The surface that the binder covered was a patch of strands and loops on a DUF2187 domain-containing protein from Certrevirus, where exposed tyrosines and a leucine and methionine lay beside a lysine-rich strand. The binder was a nanobody of 126 residues. Every structure and binding outcome here came from computer prediction, and none was measured in an experiment.

The target sequence: MQMNDFVGNPLTIGDEVVFTEYKRHGMTCGKIIGFSKTLHMAIIEYTSEGGSVRKTKKTSGYVVKVVK

The starting nanobody: QVQLQESGGGLVQAGGSLRLSCAASGNTFDIAVMGWYRQAPGKERELVASIEGRGFAYYADSVKGRFTISRDNAKNTVYLQMNSLKPEDTAVYYCAAITEEFLENDDDEADYYQYWGQGTQVTVSS

Predicted structure:
Amino acid sequence: MQMNDFVGNPLTIGDEVVFTEYKRHGMTCGKIIGFSKTLHMAIIEYTSEGGSVRKTKKTSGYVVKVVK
Amino acid sequence: QVQLQESGGGLVQAGGSLRLSCAASGNTFDIAVMGWYRQAPGKERELVASIEGRGFAYYADSVKGRFTISRDNAKNTVYLQMNSLKPEDTAVYYCAAITEEFLENDDDEADYYQYWGQGTQVTVSS
């Protein structure tokens, strides 16, 4: 399954990304850990402000790959 | 607390066109993605197309170039324009929606859309 970020860059497992969170202003950093073929979404693991590890699913329109 | 209502299905000859509509009502302001799935007899339900609130769209390879998904945010309605229809497109077409809140609750076992319509039959005759 091939999925791109907001600007058309391909996403792969292990990529660092920034994404938006529901009900929050600003962006959050995370890592691609998988993809849902059923939903056509990226699965992103990140650490919340409270320090817990969380996962979220995002479409291409909500994710930008961090490029060094 | 989201209700989805499909319309526009029917019988059409191969090569023809249909436009499906899906109107969302209820608590709709945080819908993240809406999509169309189809299920033909004896087959698994498959994602046909989806669209997020900013207009980014996904299409299954089998429908690229023939189907167009669009959304009218003012009406909370999603459309599927189906052109160059083939008998293989015959299926029940389901509208589905998922909210941002549902996606952000950390349940990676939830590999499904949160809300579904009742389905509309599309039949393409040769």
């Amino acid at each position: 399954m091939q999925m791109n970020d907001f600007v058309g860059n391909p996403l792969t497992i292990g990529d660092e990304v920034v994404f938006t969170e529901y009900k929050r202003h600003g962006m959050t950093c995370g890592k691609i850990i998988g993809f849902s073929k059923t939903l056509h979404m990226a699965i992103i693991e990140y650490t919340s402000e409270g320090g817990s590890v969380r996962k979220t699913k995002k479409t291409s329109g909500y994710v930008v790959k961090v490029v060094k | 607390q989201v209700q989805l209502q499909e319309s526009g299905g029917g019988l059409v000859q191969a090569g023809g066109s249909l436009r499906l509509s899906c109107a969302a009502s209820g608590n709709t302001f945080d819908i993240a993605v809406m999509g169309w799935y189809r299920q033909a007899p004896g087959k698994e339900r498959e994602l046909v197309a989806s669209i997020e609130g900013r207009g980014f769209a996904y299409y299954a390879d089998s429908v690229k170039g023939r189907f167009t998904i669009s959304r009218d945010n003012a009406k909370n309605t999603v459309y599927l324009q189906m052109n160059s229809l083939k008998p293989e497109d015959t299926a029940v077409y389901y509208c589905a929606a998922i909210t941002e809140e549902f996606l952000e609750n950390d349940d990676d076992e939830a590999d499904y859309y949160q809300y579904w319509g009742q389905g509309t039959q599309v039949t393409v005759s040769s």

Numbering runs sequentially along each chain, without an antibody scheme. At the outset, the binder's long CDR3 reached from target Y22 to target K55 and K57, while CDR2 lay against target F6, H40 and Y62. All replacements were in the binder, and each variant was made from, and compared with, the best design so far, called the template.

## E100Y

E100Y, in CDR3, was predicted to be tolerated, with no gain, and the template stayed. Like the glutamate, the tyrosine lay against target Y22 and Y62 and hydrogen-bonded to Y62. A negative charge was apparently unnecessary here.

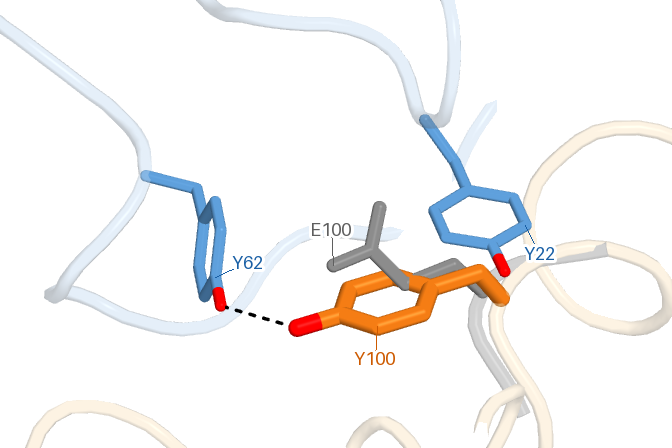
E100Y beside target Y22 and Y62, with the old side chain gray, the new one orange and target residues blue. Throughout, dashed lines are the polar contacts of just the one model drawn; the description keeps to bonds found in a majority of the models.

## E100V

With E100V, predicted affinity was about the same, so glutamate remained. Valine touched target Y22 and K23 but gave up Y62, hydrogen bond included. That bond seemed dispensable, or was offset as binder A32 and L103 met target Y22.

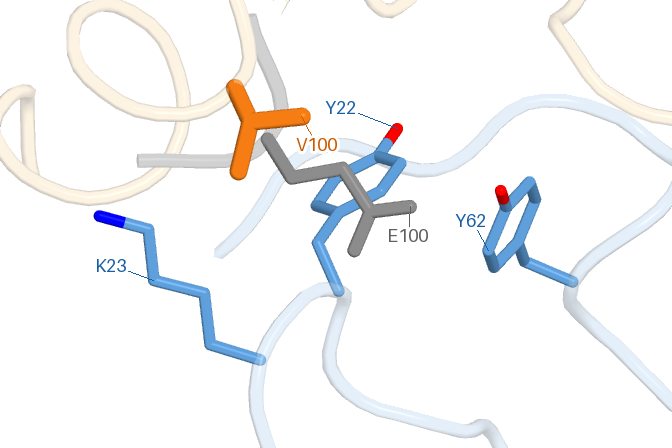
E100V with target Y22, K23 and Y62.

## A110R

A110R scored level with the template and was set aside. This CDR3 alanine had only grazed target L39 and K57. Arginine bonded to K57 through its backbone, which suggested that the long, charged side chain itself added little.

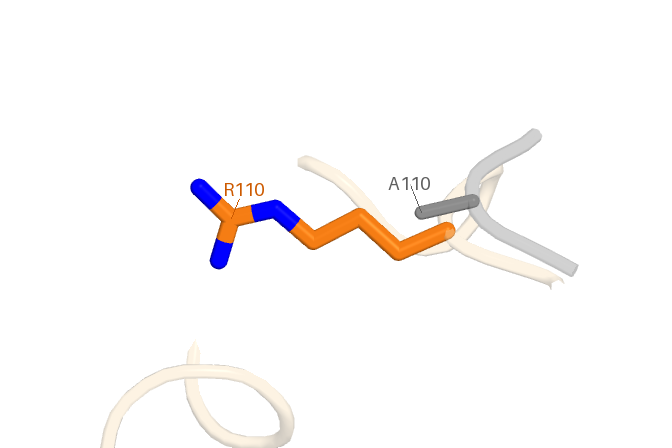
A110R, with no target residue near enough to be drawn.

## R54N+D106I

R54N+D106I was expected neither to help nor to hurt, and was dropped. In CDR2, position 54 loosened its contact with target F6, and in CDR3, position 106 lost target R54. Binder E52 gained hydrogen bonds to target T59 and the S60 and G61 backbone, so gains and losses may have cancelled.

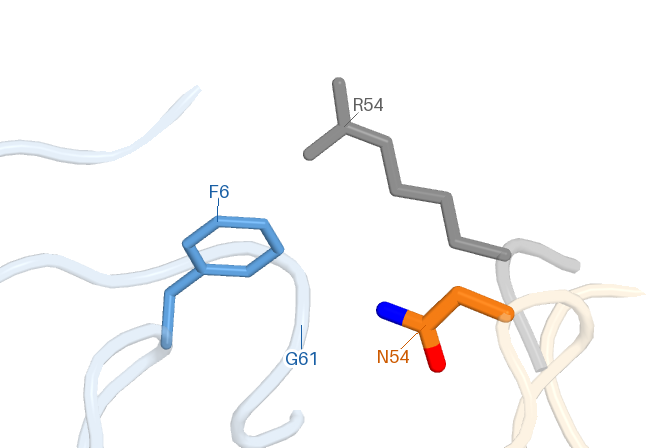
R54N near target F6 and G61.

## Y112D

Y112D left predicted affinity essentially unchanged and was not kept. The CDR3 tyrosine had merely brushed target L39, and aspartate brushed T38 and L39. The ring probably had little to lose at this edge.

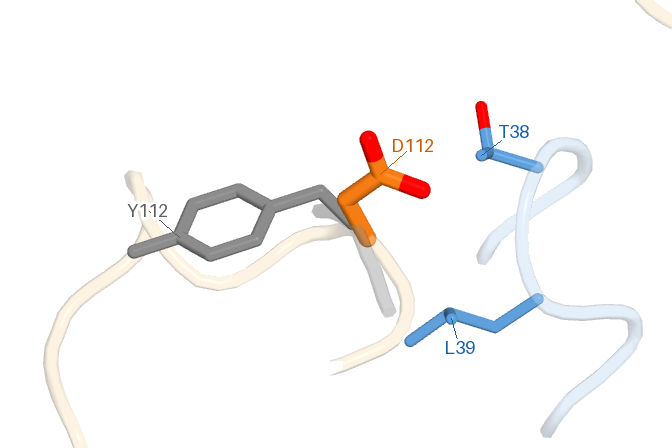
Y112D near target T38 and L39.

## E52D

E52D was superior by the score and became the template. Glutamate had rested against target Y62. Aspartate kept that contact and hydrogen-bonded to target T59 and the G61 backbone, while binder R54 gained G61 and Y62. Glutamate had made similar bonds in R54N+D106I without net benefit, so the shorter side chain perhaps fitted this loop with less strain.

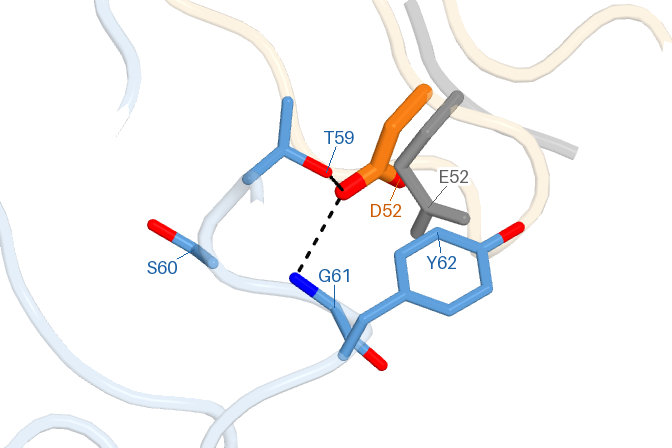
E52D with target T59, S60, G61 and Y62.

## L103M

L103M was predicted to stabilize the complex greatly and was carried forward. Leucine had contacted target M41 and K57. Methionine retained M41, and its backbone now hydrogen-bonded to that of K57. Binder I98 also reached target M41, and binder D106 bonded to the target K55 backbone. The flexible, unbranched side chain plausibly let CDR3 settle along the strand.

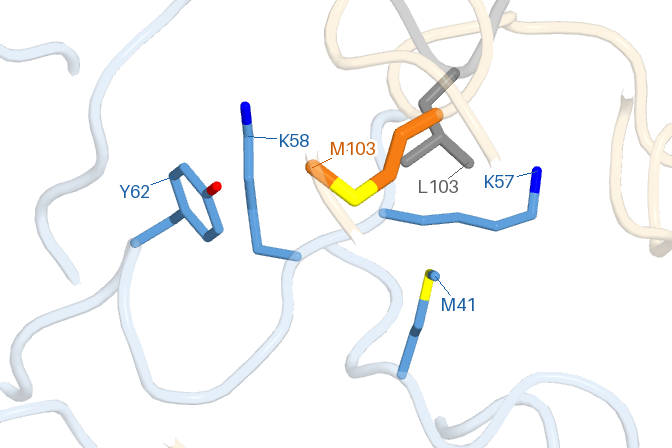
L103M among target M41, K57, K58 and Y62.

## D106S

Predicted affinity was lower with D106S, so aspartate stayed. It had lain against target R54 and K55 and bonded to the K55 backbone, whereas serine bonded to K57 instead. An acid likely suited this basic strand, at least in the new template, since the earlier variant carrying D106I had shown no net cost.

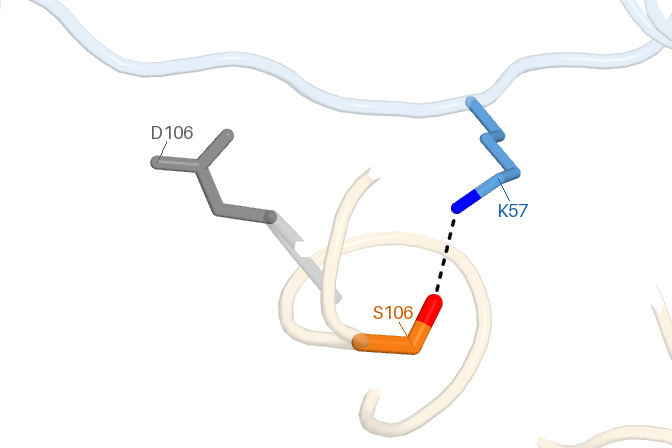
D106S beside target K57, with the old binder laid onto the new pose.

## D30R+A32V

The CDR1 pair D30R+A32V was expected to hurt and was discarded. Aspartate had contacted and hydrogen-bonded to target Y22, while arginine found no lasting partner. Valine leaned against target Y62 in place of alanine's backbone hydrogen bond, and binder D108 lost its salt bridge to target K55. Either replacement could have been responsible.

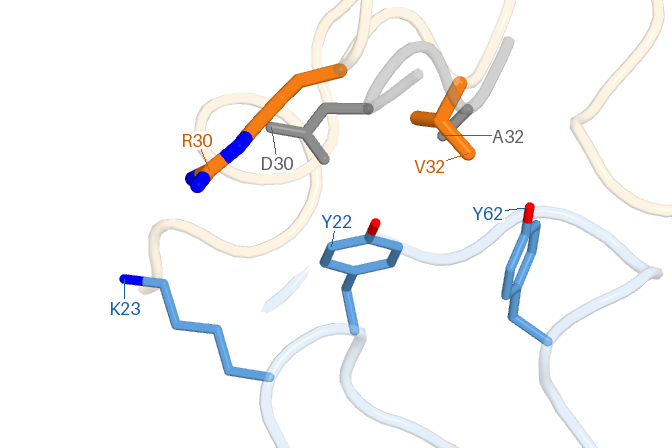
D30R+A32V with target Y22, K23 and Y62.

## V33Q+R54F

V33Q+R54F was predicted to be advantageous and became the template. In CDR1, glutamine preserved valine's contact with target M41, reached T59 and hydrogen-bonded to the L39 backbone. Where arginine had touched target F6 and G61, phenylalanine covered G61 and Y62, a plausible seat for a flat ring. The credit belonged to the pair, as neither was added alone.

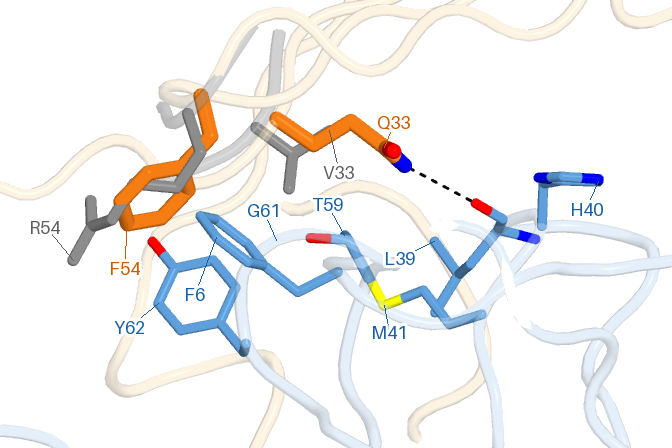
V33Q+R54F with target F6, L39, H40, M41, T59, G61 and Y62.

## D111P

D111P was inferior by the score and was not retained. The CDR3 aspartate had hydrogen-bonded to target S36, but proline only skimmed S36, T38 and L39. Binder D106 and A110 also lost contacts with the basic strand, so both the missing bond and a stiffer backbone may have mattered.

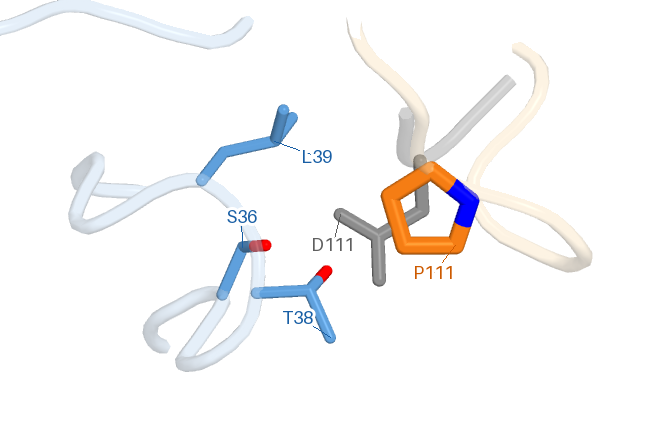
D111P near target S36, T38 and L39.

## E104N

E104N was predicted to be severely damaging, and glutamate stayed. Despite lying near the like charge of target E21, it had formed a salt bridge with target K58 and bonded to the Y22 backbone. Shorter, neutral asparagine still touched Y22 and hydrogen-bonded to K58, but lost both of those links. Backbone bonds from binder M103 and N105 to target K57 also disappeared, suggesting that glutamate's reach and charge anchored this stretch of CDR3.

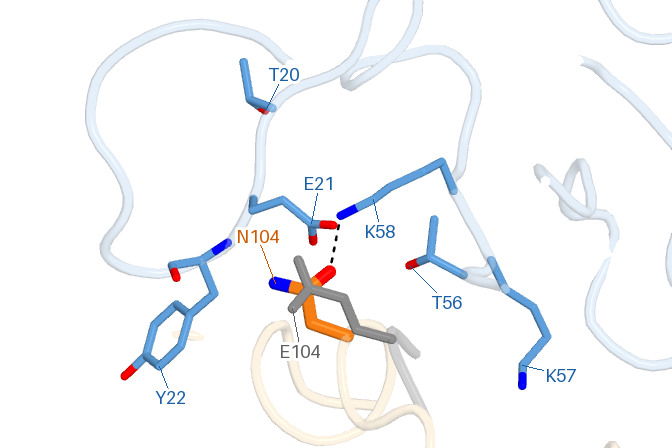
E104N among target T20, E21, Y22, T56, K57 and K58.

## F102G+D111P

F102G+D111P lowered predicted affinity and was rejected. The CDR3 phenylalanine had no stable target partner, and glycine scarcely reached target K57. Proline again removed the hydrogen bond to target S36. Because D111P had been unfavorable alone, it could account for the decline, and glycine brought no rescue.

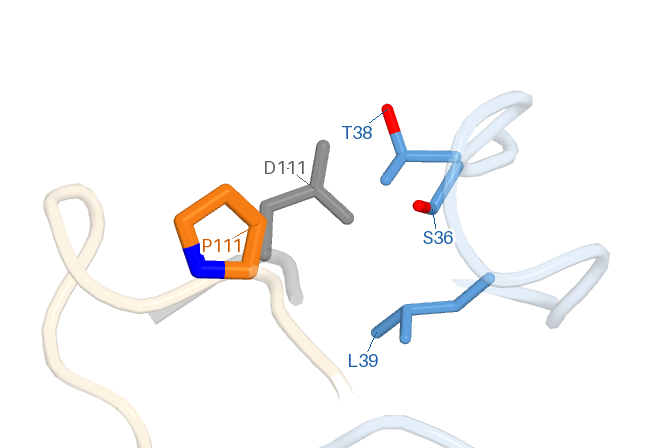
D111P, from the paired variant, near target S36, T38 and L39.

## Q33F

Q33F was predicted to destabilize the complex sharply, so glutamine remained. Phenylalanine still contacted target M41 and T59 but could not hydrogen-bond to the L39 backbone. Binder I98, M103 and E104 also lost contacts. Valine had lacked that bond too, so crowding by the ring may have added to the cost.

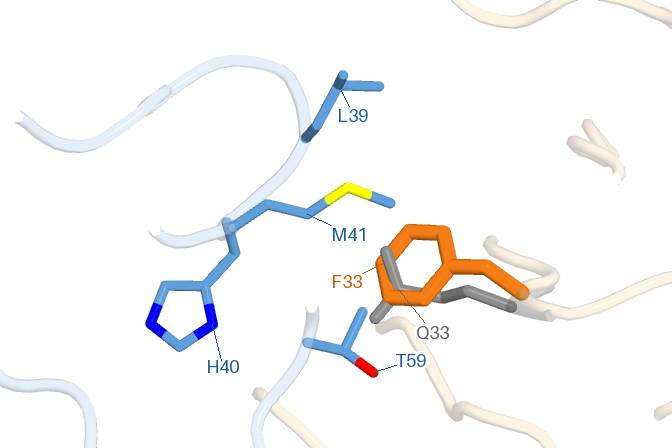
Q33F with target L39, H40, M41 and T59.

## F29D+Y112T

F29D+Y112T made no real difference to the score, and the template stood. Neither residue at CDR1 position 29 held onto the target, and threonine, like tyrosine, only grazed target T38 and L39. Both positions appeared peripheral.

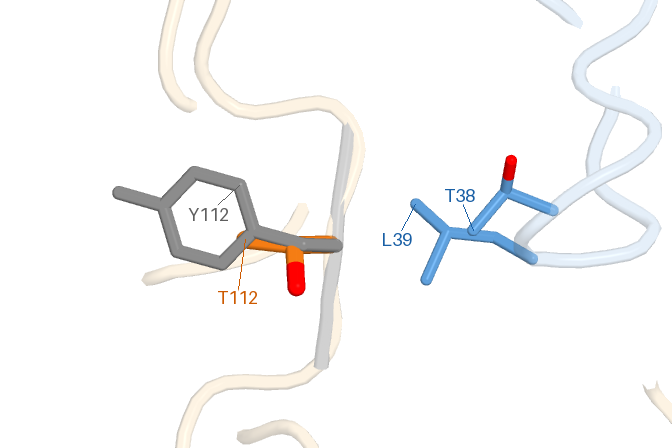
Y112T near target T38 and L39.

## Y112I

Y112I was predicted to be tolerated without benefit and was not adopted. Isoleucine made the same glancing contact with target T38 and L39. Acidic, polar and hydrophobic residues had now all fared like tyrosine here.

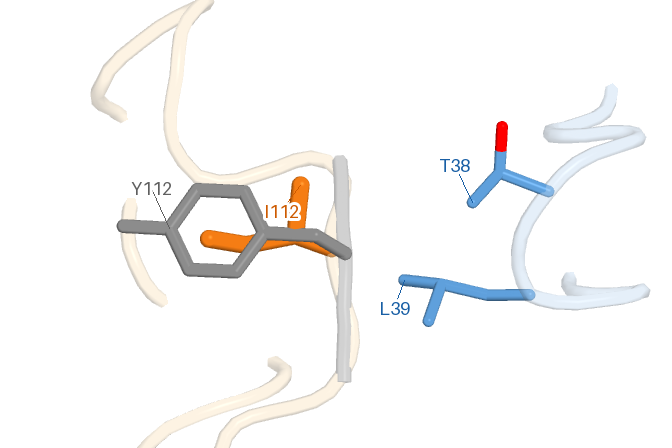
Y112I near target T38 and L39.

## Y58L

Predicted affinity held roughly steady with Y58L, so tyrosine stayed in CDR2. Leucine kept the contact with target H40 and added M1 and M3, while binder I98 lost target M41. The extra contact at the target's N-terminus brought no net gain.

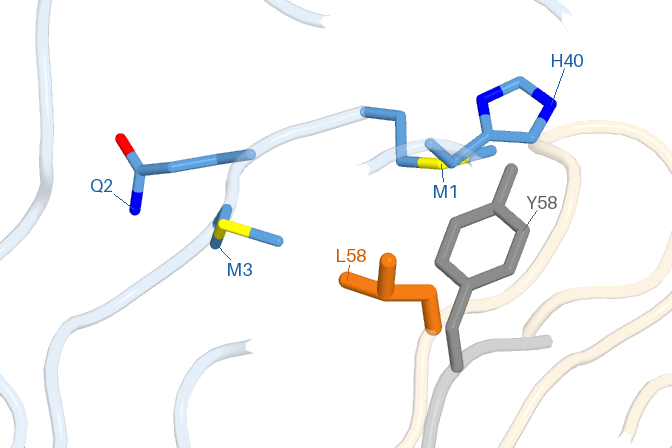
Y58L with target M1, Q2, M3 and H40.

## A32L

A32L was far inferior by the score and was discarded. Alanine had sat against target Y62, and leucine reached M41 as well. However, binder I98 lost target L39 and M41, and binder D30 lost its hydrogen bond to target Y22. The larger side chain probably displaced its neighbors, a reading consistent with the earlier variant carrying A32V.

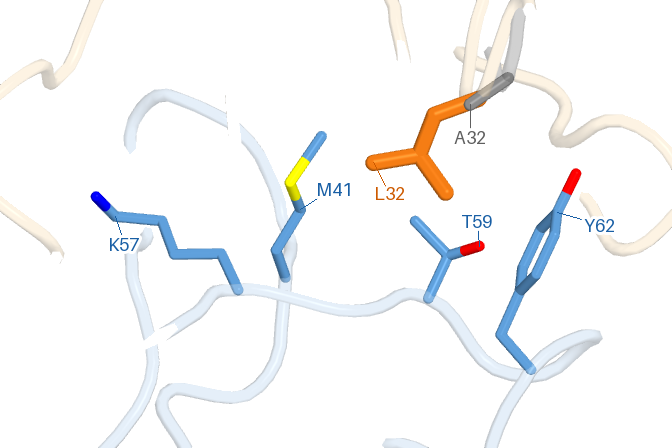
A32L among target M41, K57, T59 and Y62.

## The final design and its target

The best design carried V33Q+E52D+R54F+L103M. It was far superior to the start by the score, and its interface was predicted with confidence.

The final sequence: QVQLQESGGGLVQAGGSLRLSCAASGNTFDIAQMGWYRQAPGKERELVASIDGFGFAYYADSVKGRFTISRDNAKNTVYLQMNSLKPEDTAVYYCAAITEEFMENDDDEADYYQYWGQGTQVTVSS

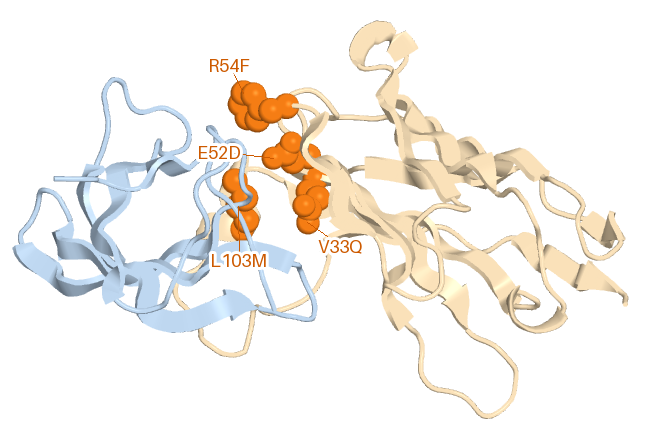
The whole final complex, with the target pale blue, the binder pale orange and side chains that differ from the start as orange spheres.

Around target L39, M41 and Y62, the predictions favored a close fit over bulk: flexible methionine at binder position 103, small alanine at 32, and glutamine at 33 to bond to the L39 backbone. At the target's T59 to Y62 loop, they favored short aspartate at binder position 52 and, in company with Q33, phenylalanine at 54.

They also favored acids along the target's basic strand, above all binder E104 facing target K58, and D106 beside target R54 and K55. Binder D111 was worth keeping for target S36 and, less certainly, D30 for target Y22. Binder positions 29, 58, 100, 110 and 112 tolerated the replacements tried. What the predictions advised against was bulk at 32, an aromatic ring at 33, proline at 111, and exchanging the acids at 104 and 106 for short neutral residues.